Target, a proteic killer suppression protein from Actinomycetes: MDVGYKDNKLEKLCTNQREMQRKRPDIQKKLRLRINALRAAETLGDLVADDPGGAWHDLHGKRAGTWAGELSGNWRLLVEPTPNALSAVDATVVDIEDYH

Starting antibody Fv: VH: QVQLQQSGPRLVRPSQTLSLTCAISGDSIDDPDYLWSWIRQSPSRGLEWLGRTIVFYFGKNYYAVSVKSRITVNPDTSRNQFTLQLNSVTPEDTALYYCAREVNLTGSYHAFDYWGQGTLVTVSS VL: QSALTQPASVSGSPGQSITISCTGTSSDVGYRNYVSWYQQHPDKAPKVLLYDVSKRPSGVSSRFSGSKSGNTASLTISGLQAEDQADYHCSSLTRTRSIVFGGGTKLTVL

Computed backbone of the complex, before any changes:
């Protein structure tokens, strides 16, 4: 998929391995895998099928159109596919969030 | 530093299976920054991408439409290598075959930065 | 799947600049900036010169530059040298994540 980022801080964290290791060593391995999975997949549907370790799922309510991938037991990578459909070829990384 | 070393038969009979191996040194086949591709070259068609394996997805592969029904690319993480199998070959499959490392980095998409030495495979009776 | 269109051959004299075109479609060259260029000397594997249209890997001379407009990408080689005599290939990642190559261009340095 074509992967964009909501802002430059998030992009630096998700694309620079030194920044990732320095700021988020707790999720570095999984974040690298999720981002590379996003880039390698043709569509959102392929991502969901082919990255089962990500446990990719759509969110509901006010957050409809956002999908979450697993970074740890509690941490998630949030992306917005465009369009919000399994056929989407574009996605924007919007947040890294603590689920509990 | 990174090297891709190819091996396999150079002569294959029509209707048989072409099988080539690419051994990787200086990197790991499961490195999530890279994908692993087979490319062939012939005078009539030039360079032609055949397919890739995405090892960190446990075997997800993408294949060129022209060979999709006949091709398999198999990773072997224990030997740090990957293979090409092309079934039911014809003389049109005669080509110089390369394995290559495909870059999968954010913002740095689409390059084959390391190539094997090439294997000329002739399909002939 | 159709190959990208390149001229079959180009020629130039030492010190001149030459440009090699690579024309595709809105589904490949025109889709995003996923264009790369390779130099191939006789009996050698291709070597990457440019990626993402215009970016040079470490160790590639600044004499090699790239650009894109619409469905056409261009490789420019300035200050032509004898060692630039080789085959040049463009490639693009497509919308469906496949790879397409151009037919190749033979550069002769006279």
């Amino acid at each position: 998929m074509d992967v964009g980022y909501k802002d430059n801080k998030l992009e630096k964290l998700c694309t620079n391995q030194r920044e990732m290791q320095r700021k988020r060593p707790d999720i570095q391995k999984k974040l690298r895998l999720r981002i590379n999975a996003l880039r390698a997949a043709e569509t959102l549907g392929d991502l969901v099928a082919d990255d089962p370790g990500g446990a990719w799922h759509d969110l509901h309510g006010k957050r409809a159109g956002t999908w979450a991938g697993e970074l740890s037991g509690n941490w998630r990578l949030l992306v917005e596919p465009t369009p919000n459909a399994l056929s989407a070829v574009d996605a924007t990384v919007v947040d890294i969030e603590d689920y509990h | 530093q990174v090297q891709l070393q190819q091996s396999g038969p150079r002569l294959v009979r029509p209707s048989q299976t072409l099988s080539l191996t690419c051994a990787i040194s200086g990197d790991s086949i499961d490195d999530p920054d890279y994908l692993w591709s087979w490319i062939r070259q012939s005078p009539s068609r030039g360079l032609e991408w055949l397919g890739r394996t995405i090892v960190f997805y446990f075997g997800k592969n993408y294949y060129a439409v022209s060979v999709k029904s006949r091709i398999t690319v198999n990773p072997d993480t224990s030997r740090n290598q990957f293979t090409l199998q092309l079934n039911s070959v014809t003389p049109e499959d005669t080509a110089l075959y390369y394995c290559a490392r495909e870059v999968n980095l954010t913002g740095s998409y689409h390059a084959f930065d390391y190539w094997g030495q090439g294997t000329l495979v002739t399909v002939s009776s | 799947q159709s190959a990208l269109t390149q001229p079959a051959s180009v020629s130039g004299s030492p010190g001149q600049s030459i440009t090699i075109s690579c024309t595709g479609t809105s589904s490949d060259v025109g889709y995003r900036n996923y264009v790369s260029w390779y130099q191939q000397h006789p009996d050698k594997a291709p070597k990457v010169l440019l990626y993402d249209v215009s970016k040079r890997p470490s160790g590639v001379s600044s004499r090699f530059s790239g650009s894109k407009s619409g469905n056409t990408a261009s490789l420019t080689i300035s200050g032509l040298q004898a060692e630039d005599q080789a085959d040049y290939h463009c490639s693009s990642l497509t919308r469906t994540r496949s790879i397409v190559f151009g037919g190749g261009t033979k550069l002769t340095v006279l």

The site centres on a target helix carrying Arg32, Asn36 and Arg39, flanked by the acidic residues Asp2, Glu42, Asp46, Asp50 and Asp90. VH covers the helix, while VL reaches Asp2 and Asp90. Binder residues are labelled VH or VL and numbered sequentially along each chain. Every structure and outcome here is a computed prediction, with no assay behind it. Each round modifies the baseline, the best design so far.

## Round 1: VH 32, 104 and 105

VH Pro32Gly + Asn104Gln + Leu105Glu is predicted to be damaging. In the baseline, VH Pro32 rests against target Arg32 and Asn36, and the VH Asn104 backbone hydrogen-bonds to target Arg39, which VH Leu105 only grazes. The variant cannot be placed reliably, and no single substitution can be blamed.

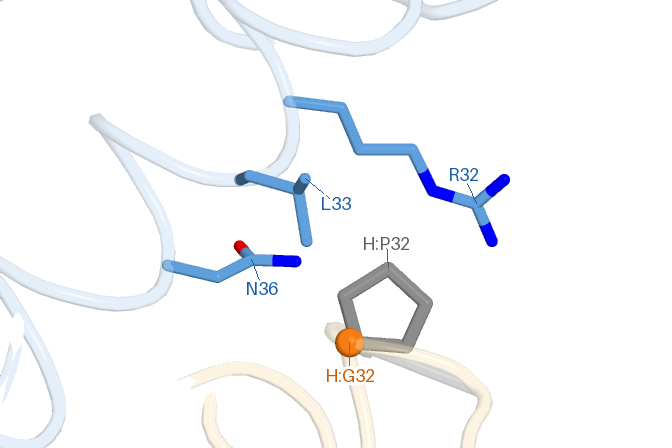
VH Pro32Gly overlaid on the baseline pose near target Arg32, Leu33 and Asn36, with the old side chain gray, the new one orange and target residues blue. In every panel, a dashed line is a polar contact in that particular model; the discussion ignores those that don't recur across predictions.

## Round 2: VH 31, 32 and 60

VH Asp31Ser + Pro32Ala + Lys60Arg is predicted to be tolerated, but is not kept. VH Ser31 gives up a salt bridge to target Arg32, and VH Ala32 loses proline's packing. VH Arg60 forms salt bridges with target Asp46 and Asp50, which may offset those losses.

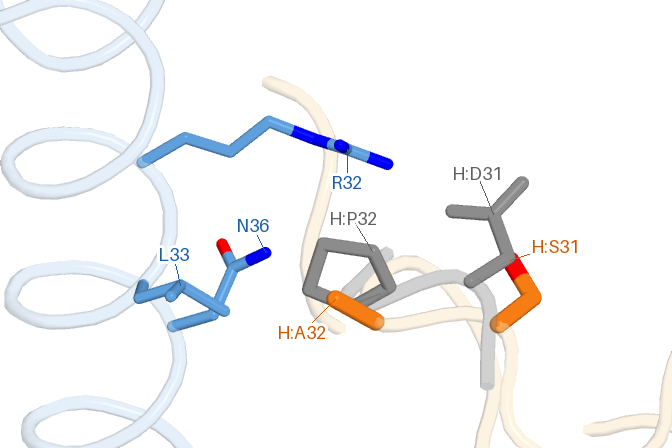
VH Asp31Ser + Pro32Ala beside target Arg32, Leu33 and Asn36.

## Round 3: VL 32

VL Arg32Tyr gives a predicted loss. The arginine pairs with target Asp2 and Asp90, salt bridges that neutral tyrosine cannot make. No dependable pose emerges, but the missing positive charge is a likely cause.

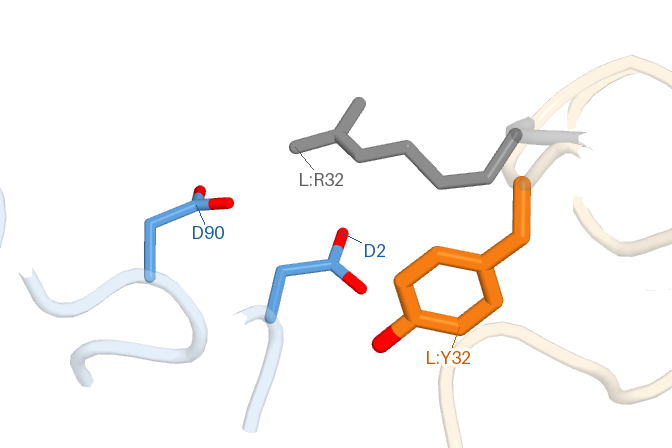
VL Arg32Tyr overlaid on the baseline pose near target Asp2 and Asp90.

## Round 4: VH 32

With VH Pro32Glu, the design is predicted to bind more weakly. Glutamate might seem a natural partner for target Arg32, but it replaces a compact ring lying against the helix. Its length may fit poorly, though its placement is uncertain.

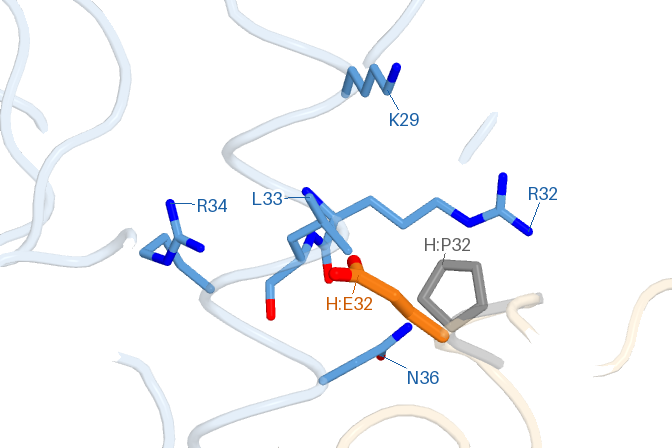
VH Pro32Glu overlaid on the baseline pose near target Lys29, Arg32 and Asn36.

## Round 5: VH 60

VH Lys60Glu is predicted to be damaging. The lysine only brushes target Asp46 and Asp50, yet reversing its charge would put an acid beside those acids. Repulsion is plausible, with no reliable structure to confirm it.

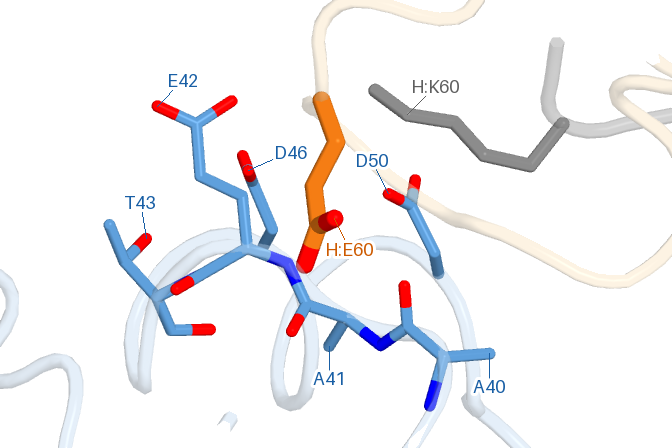
VH Lys60Glu overlaid on the baseline pose near target Glu42, Asp46 and Asp50.

## Round 6: VH 57

VH Tyr57Lys brings a predicted loss. The tyrosine lies across target Ala37, Ala40, Asp50 and Asp51. Lysine's contacts are unresolved, but its complementary charge apparently cannot replace a broad aromatic surface.

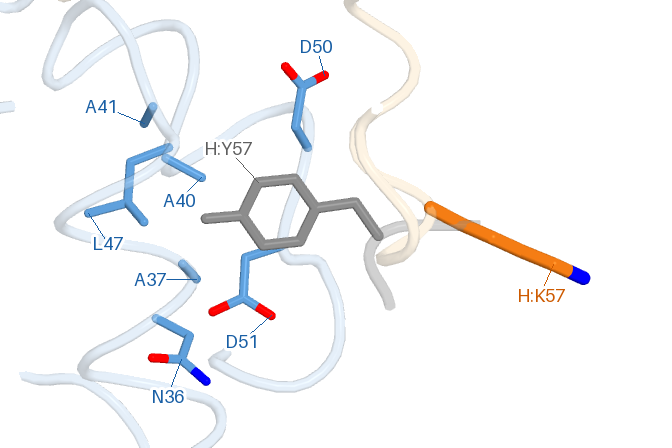
VH Tyr57Lys among target Ala37, Ala40, Asp50 and Asp51.

## Round 7: VH 33 and 106, VL 96

VH Asp33Gln + VH Thr106Glu + VL Thr96Ala is predicted to bind more weakly. VH Asp33 normally pairs with target Arg32 and bonds to Asn36, VH Thr106 meets target Tyr5, Thr15 and Arg39, and VL Thr96 skims target Glu42. Losing the salt bridge could matter, but the substitutions come together and yield no trustworthy pose.

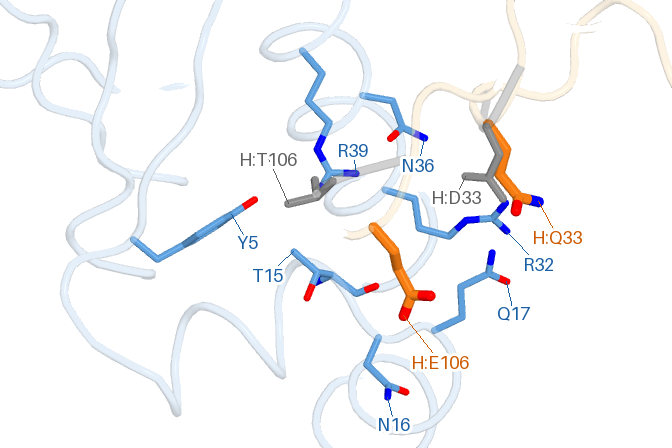
VH Asp33Gln + Thr106Glu with target Tyr5, Thr15, Arg32, Asn36 and Arg39.

## Round 8: VL 97

For VL Arg97Met, the prediction is a loss. Arginine hydrogen-bonds to the target Arg39 backbone and leans on Glu42. The variant's pose is uncertain, but methionine's side chain lacks both the charge and the hydrogen-bond donors, which probably explains the cost.

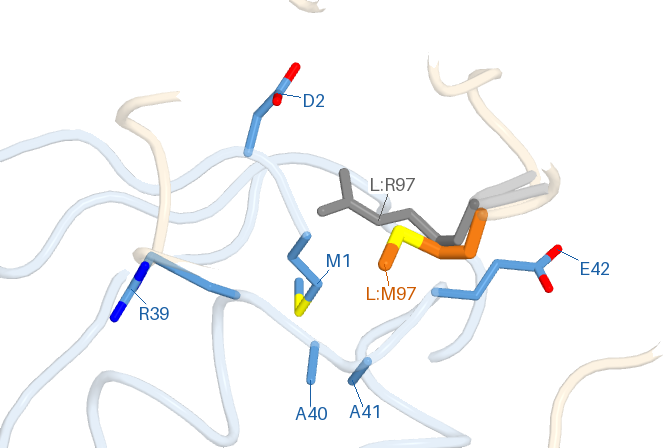
VL Arg97Met overlaid on the baseline pose near target Asp2, Arg39 and Glu42.

## Round 9: VH 106

VH Thr106Ala is predicted to be advantageous and becomes the baseline. Alanine trades threonine's contacts, including a hydrogen bond to target Arg39, for packing against target Ile35. A methyl group may suit that nonpolar neighbour and let the interface settle differently. VH Asn104 loses its bond to target Arg39, but VH Tyr62 gains one to target Asp46, and VL Arg95 pairs with target Asp90.

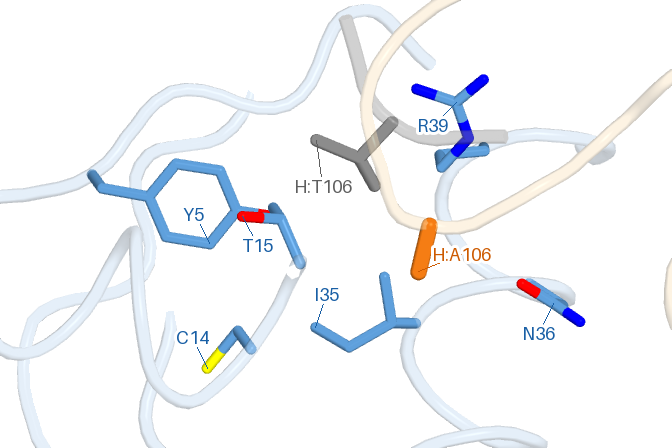
VH Thr106Ala with target Tyr5, Thr15, Ile35 and Arg39.

## Round 10: VH 104

VH Asn104Phe yields a predicted gain and is carried forward. Asparagine's hydrogen bond to the target Asn36 backbone gives way to packing against target Arg39, which also bonds to the backbone at VH 104 and 107. Aromatic rings sit well against arginine, and that may help here.

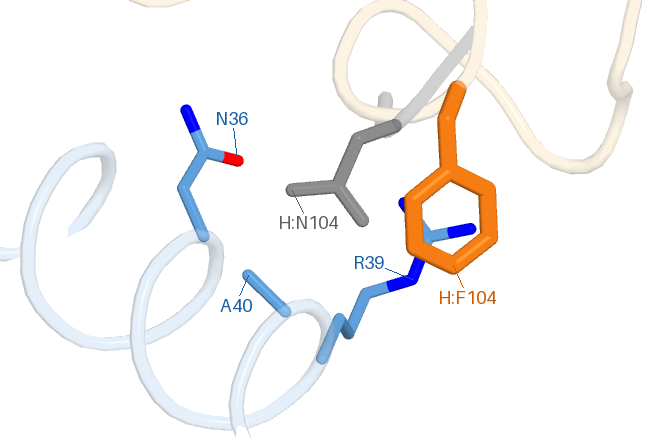
VH Asn104Phe beside target Asn36, Arg39 and Ala40.

## Round 11: VH 57

On this baseline, VH Tyr57Lys is predicted to be damaging again. Tyrosine covers target Ala37, Asp50 and Asp51, whereas lysine hardly reaches Asp50. VH Asp31 also loses its salt bridge to target Arg32, suggesting that the ring helps seat the neighbouring loop.

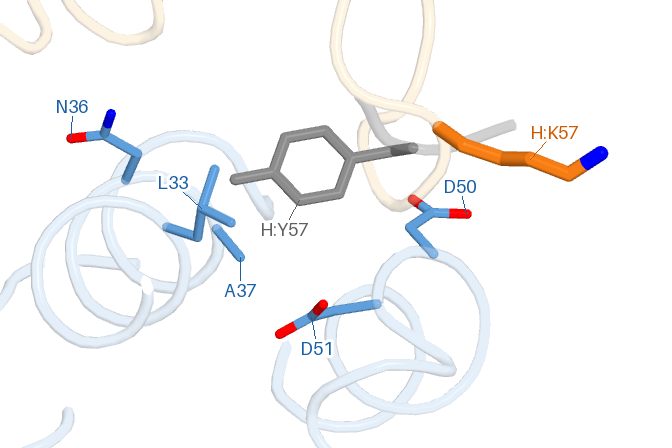
VH Tyr57Lys near target Ala37, Asp50 and Asp51.

## Round 12: VL 98

VL Ser98Arg is predicted to bind more tightly and joins the baseline. Serine makes no lasting contact, while the longer, positive arginine forms a salt bridge with target Glu42. This likely drives the gain, alongside a restored bond from VH Tyr62 to that glutamate's backbone.

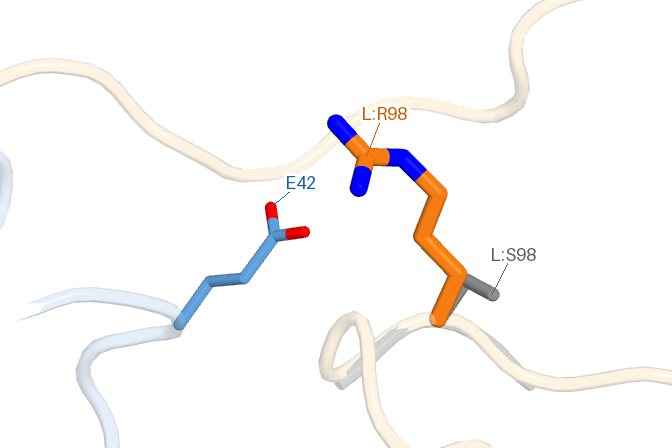
VL Ser98Arg beside target Glu42.

## Round 13: VL 97

VL Arg97Ile causes a large predicted loss. Here arginine bonds to the backbones of target Met1 and Arg39 and pairs with Asp2. Isoleucine merely grazes target Arg39 and Ala40, and VL Tyr31 loses its bond to target Asp2. As with methionine, a nonpolar side chain seems unable to serve this polar spot.

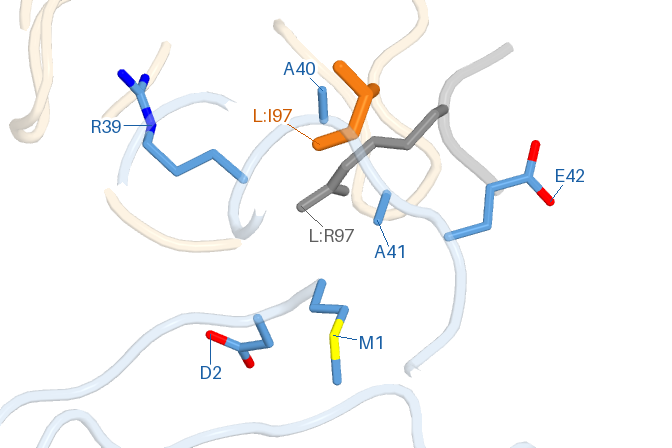
VL Arg97Ile with target Met1, Asp2, Arg39 and Ala40.

## Round 14: VH 32 and 104, VL 32

VH Pro32Ser + VH Phe104Asn + VL Arg32Lys is predicted to be advantageous, and all three are kept. VH Ser32 adds a side-chain hydrogen bond to target Asn36. VH Asn104 gives up the ring's packing but bonds to target Asn36 and Arg39. VL Lys32 pairs with target Asp2 and Asp90, where the baseline's arginine reaches only Asp2. The gain belongs to the set, so it does not show that asparagine beats phenylalanine.

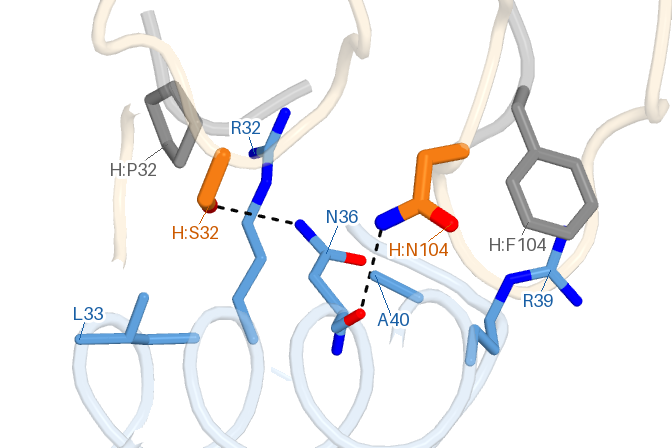
VH Pro32Ser + Phe104Asn with target Arg32, Asn36 and Arg39.

## Round 15: VH 111

VH Ala111Tyr is predicted to be severely damaging. Neither residue makes steady contact with the target, yet VH Ser32 loses packing against target Asn36, and VH Asn104 loses its bond to target Arg39. The extra bulk may act indirectly by shifting CDR-H3.

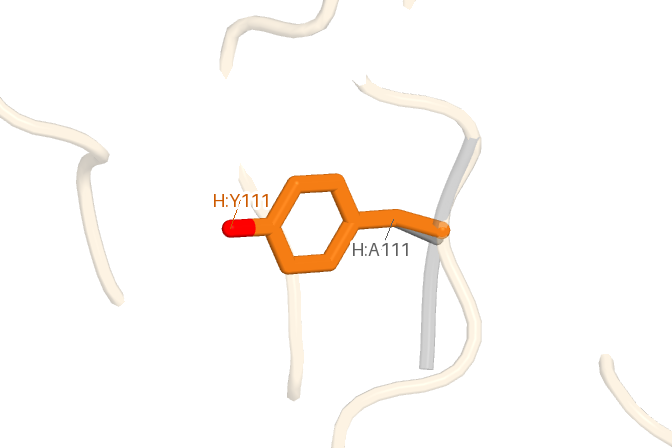
VH Ala111Tyr, with no target residue close enough to draw.

## Round 16: VH 32, VL 31 and 34

VH Ser32His + VL Tyr31Trp + VL Tyr34Arg is predicted to bind far more weakly. VH His32 keeps the hydrogen bonds to target Asn36. VL Trp31 swaps a bond to target Asp90 for packing against Asp2, and VL Arg34 loses the bond to target Asp2 despite its charge. The missing tyrosine hydroxyls are plausible culprits, though histidine's bulk may contribute.

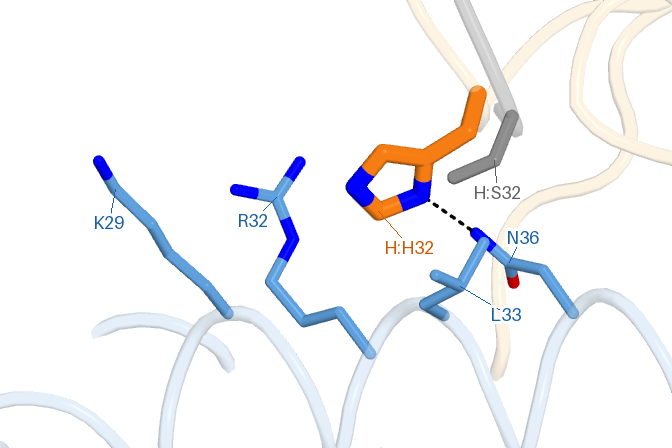
VH Ser32His near target Arg32, Leu33 and Asn36.

## Round 17: VH 105

VH Leu105Glu is predicted to be tolerated, leaving the baseline unchanged. Both residues bond to target Arg39 through their backbone, which may be why the side chain matters little. This hints that the other substitutions caused the loss in round 1, although the baseline differs.

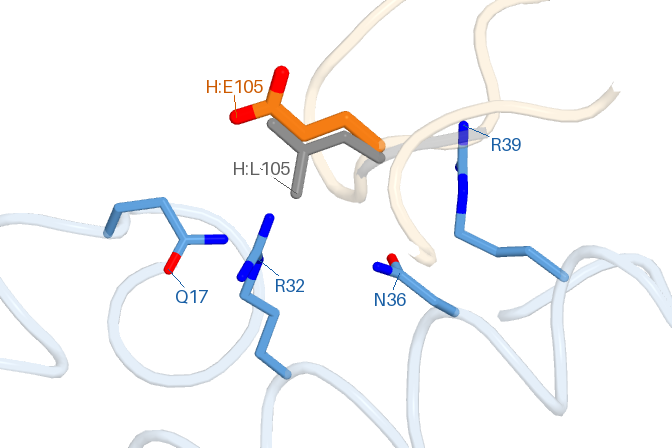
VH Leu105Glu near target Gln17, Arg32, Asn36 and Arg39.

## What this target wants

The best design overall comes from round 14: VH: QVQLQQSGPRLVRPSQTLSLTCAISGDSIDDSDYLWSWIRQSPSRGLEWLGRTIVFYFGKNYYAVSVKSRITVNPDTSRNQFTLQLNSVTPEDTALYYCAREVNLAGSYHAFDYWGQGTLVTVSS VL: QSALTQPASVSGSPGQSITISCTGTSSDVGYKNYVSWYQQHPDKAPKVLLYDVSKRPSGVSSRFSGSKSGNTASLTISGLQAEDQADYHCSSLTRTRRIVFGGGTKLTVL

It carries VH Pro32Ser + Thr106Ala and VL Arg32Lys + Ser98Arg. Its interface is modelled with confidence, and it is predicted to bind far more tightly than the start.

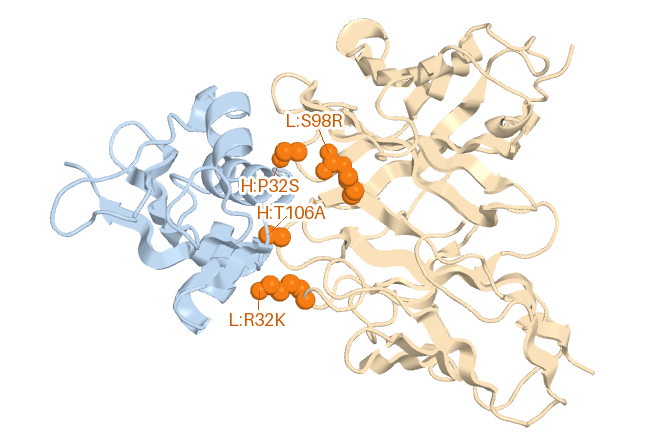
The final complex, with the target pale blue, the binder pale orange and side chains that differ from the start as orange spheres.

Facing the target's acids, the predictions favor positive side chains: VL Lys32 or Arg32 at Asp2 and Asp90, VL Arg98 at Glu42, and VH Lys60 at Asp46 and Asp50. They also favor keeping the hydrogen-bond donors VL Arg97, Tyr31 and Tyr34.

Along the helix, they favor aromatic VH Tyr57 and small, nonpolar VH Ala106. VH Ser32 and Asp33 supply polar contacts to target Asn36 and Arg32, though neither is tested alone. VH 104 and 105 hold target Arg39 through their backbone and allow some side-chain variety.

The predictions disfavor acids at VH 32 and 60, nonpolar residues at VL 97, bulk at VH 111, and trading a well-placed tyrosine for a positive charge simply because an acid is nearby.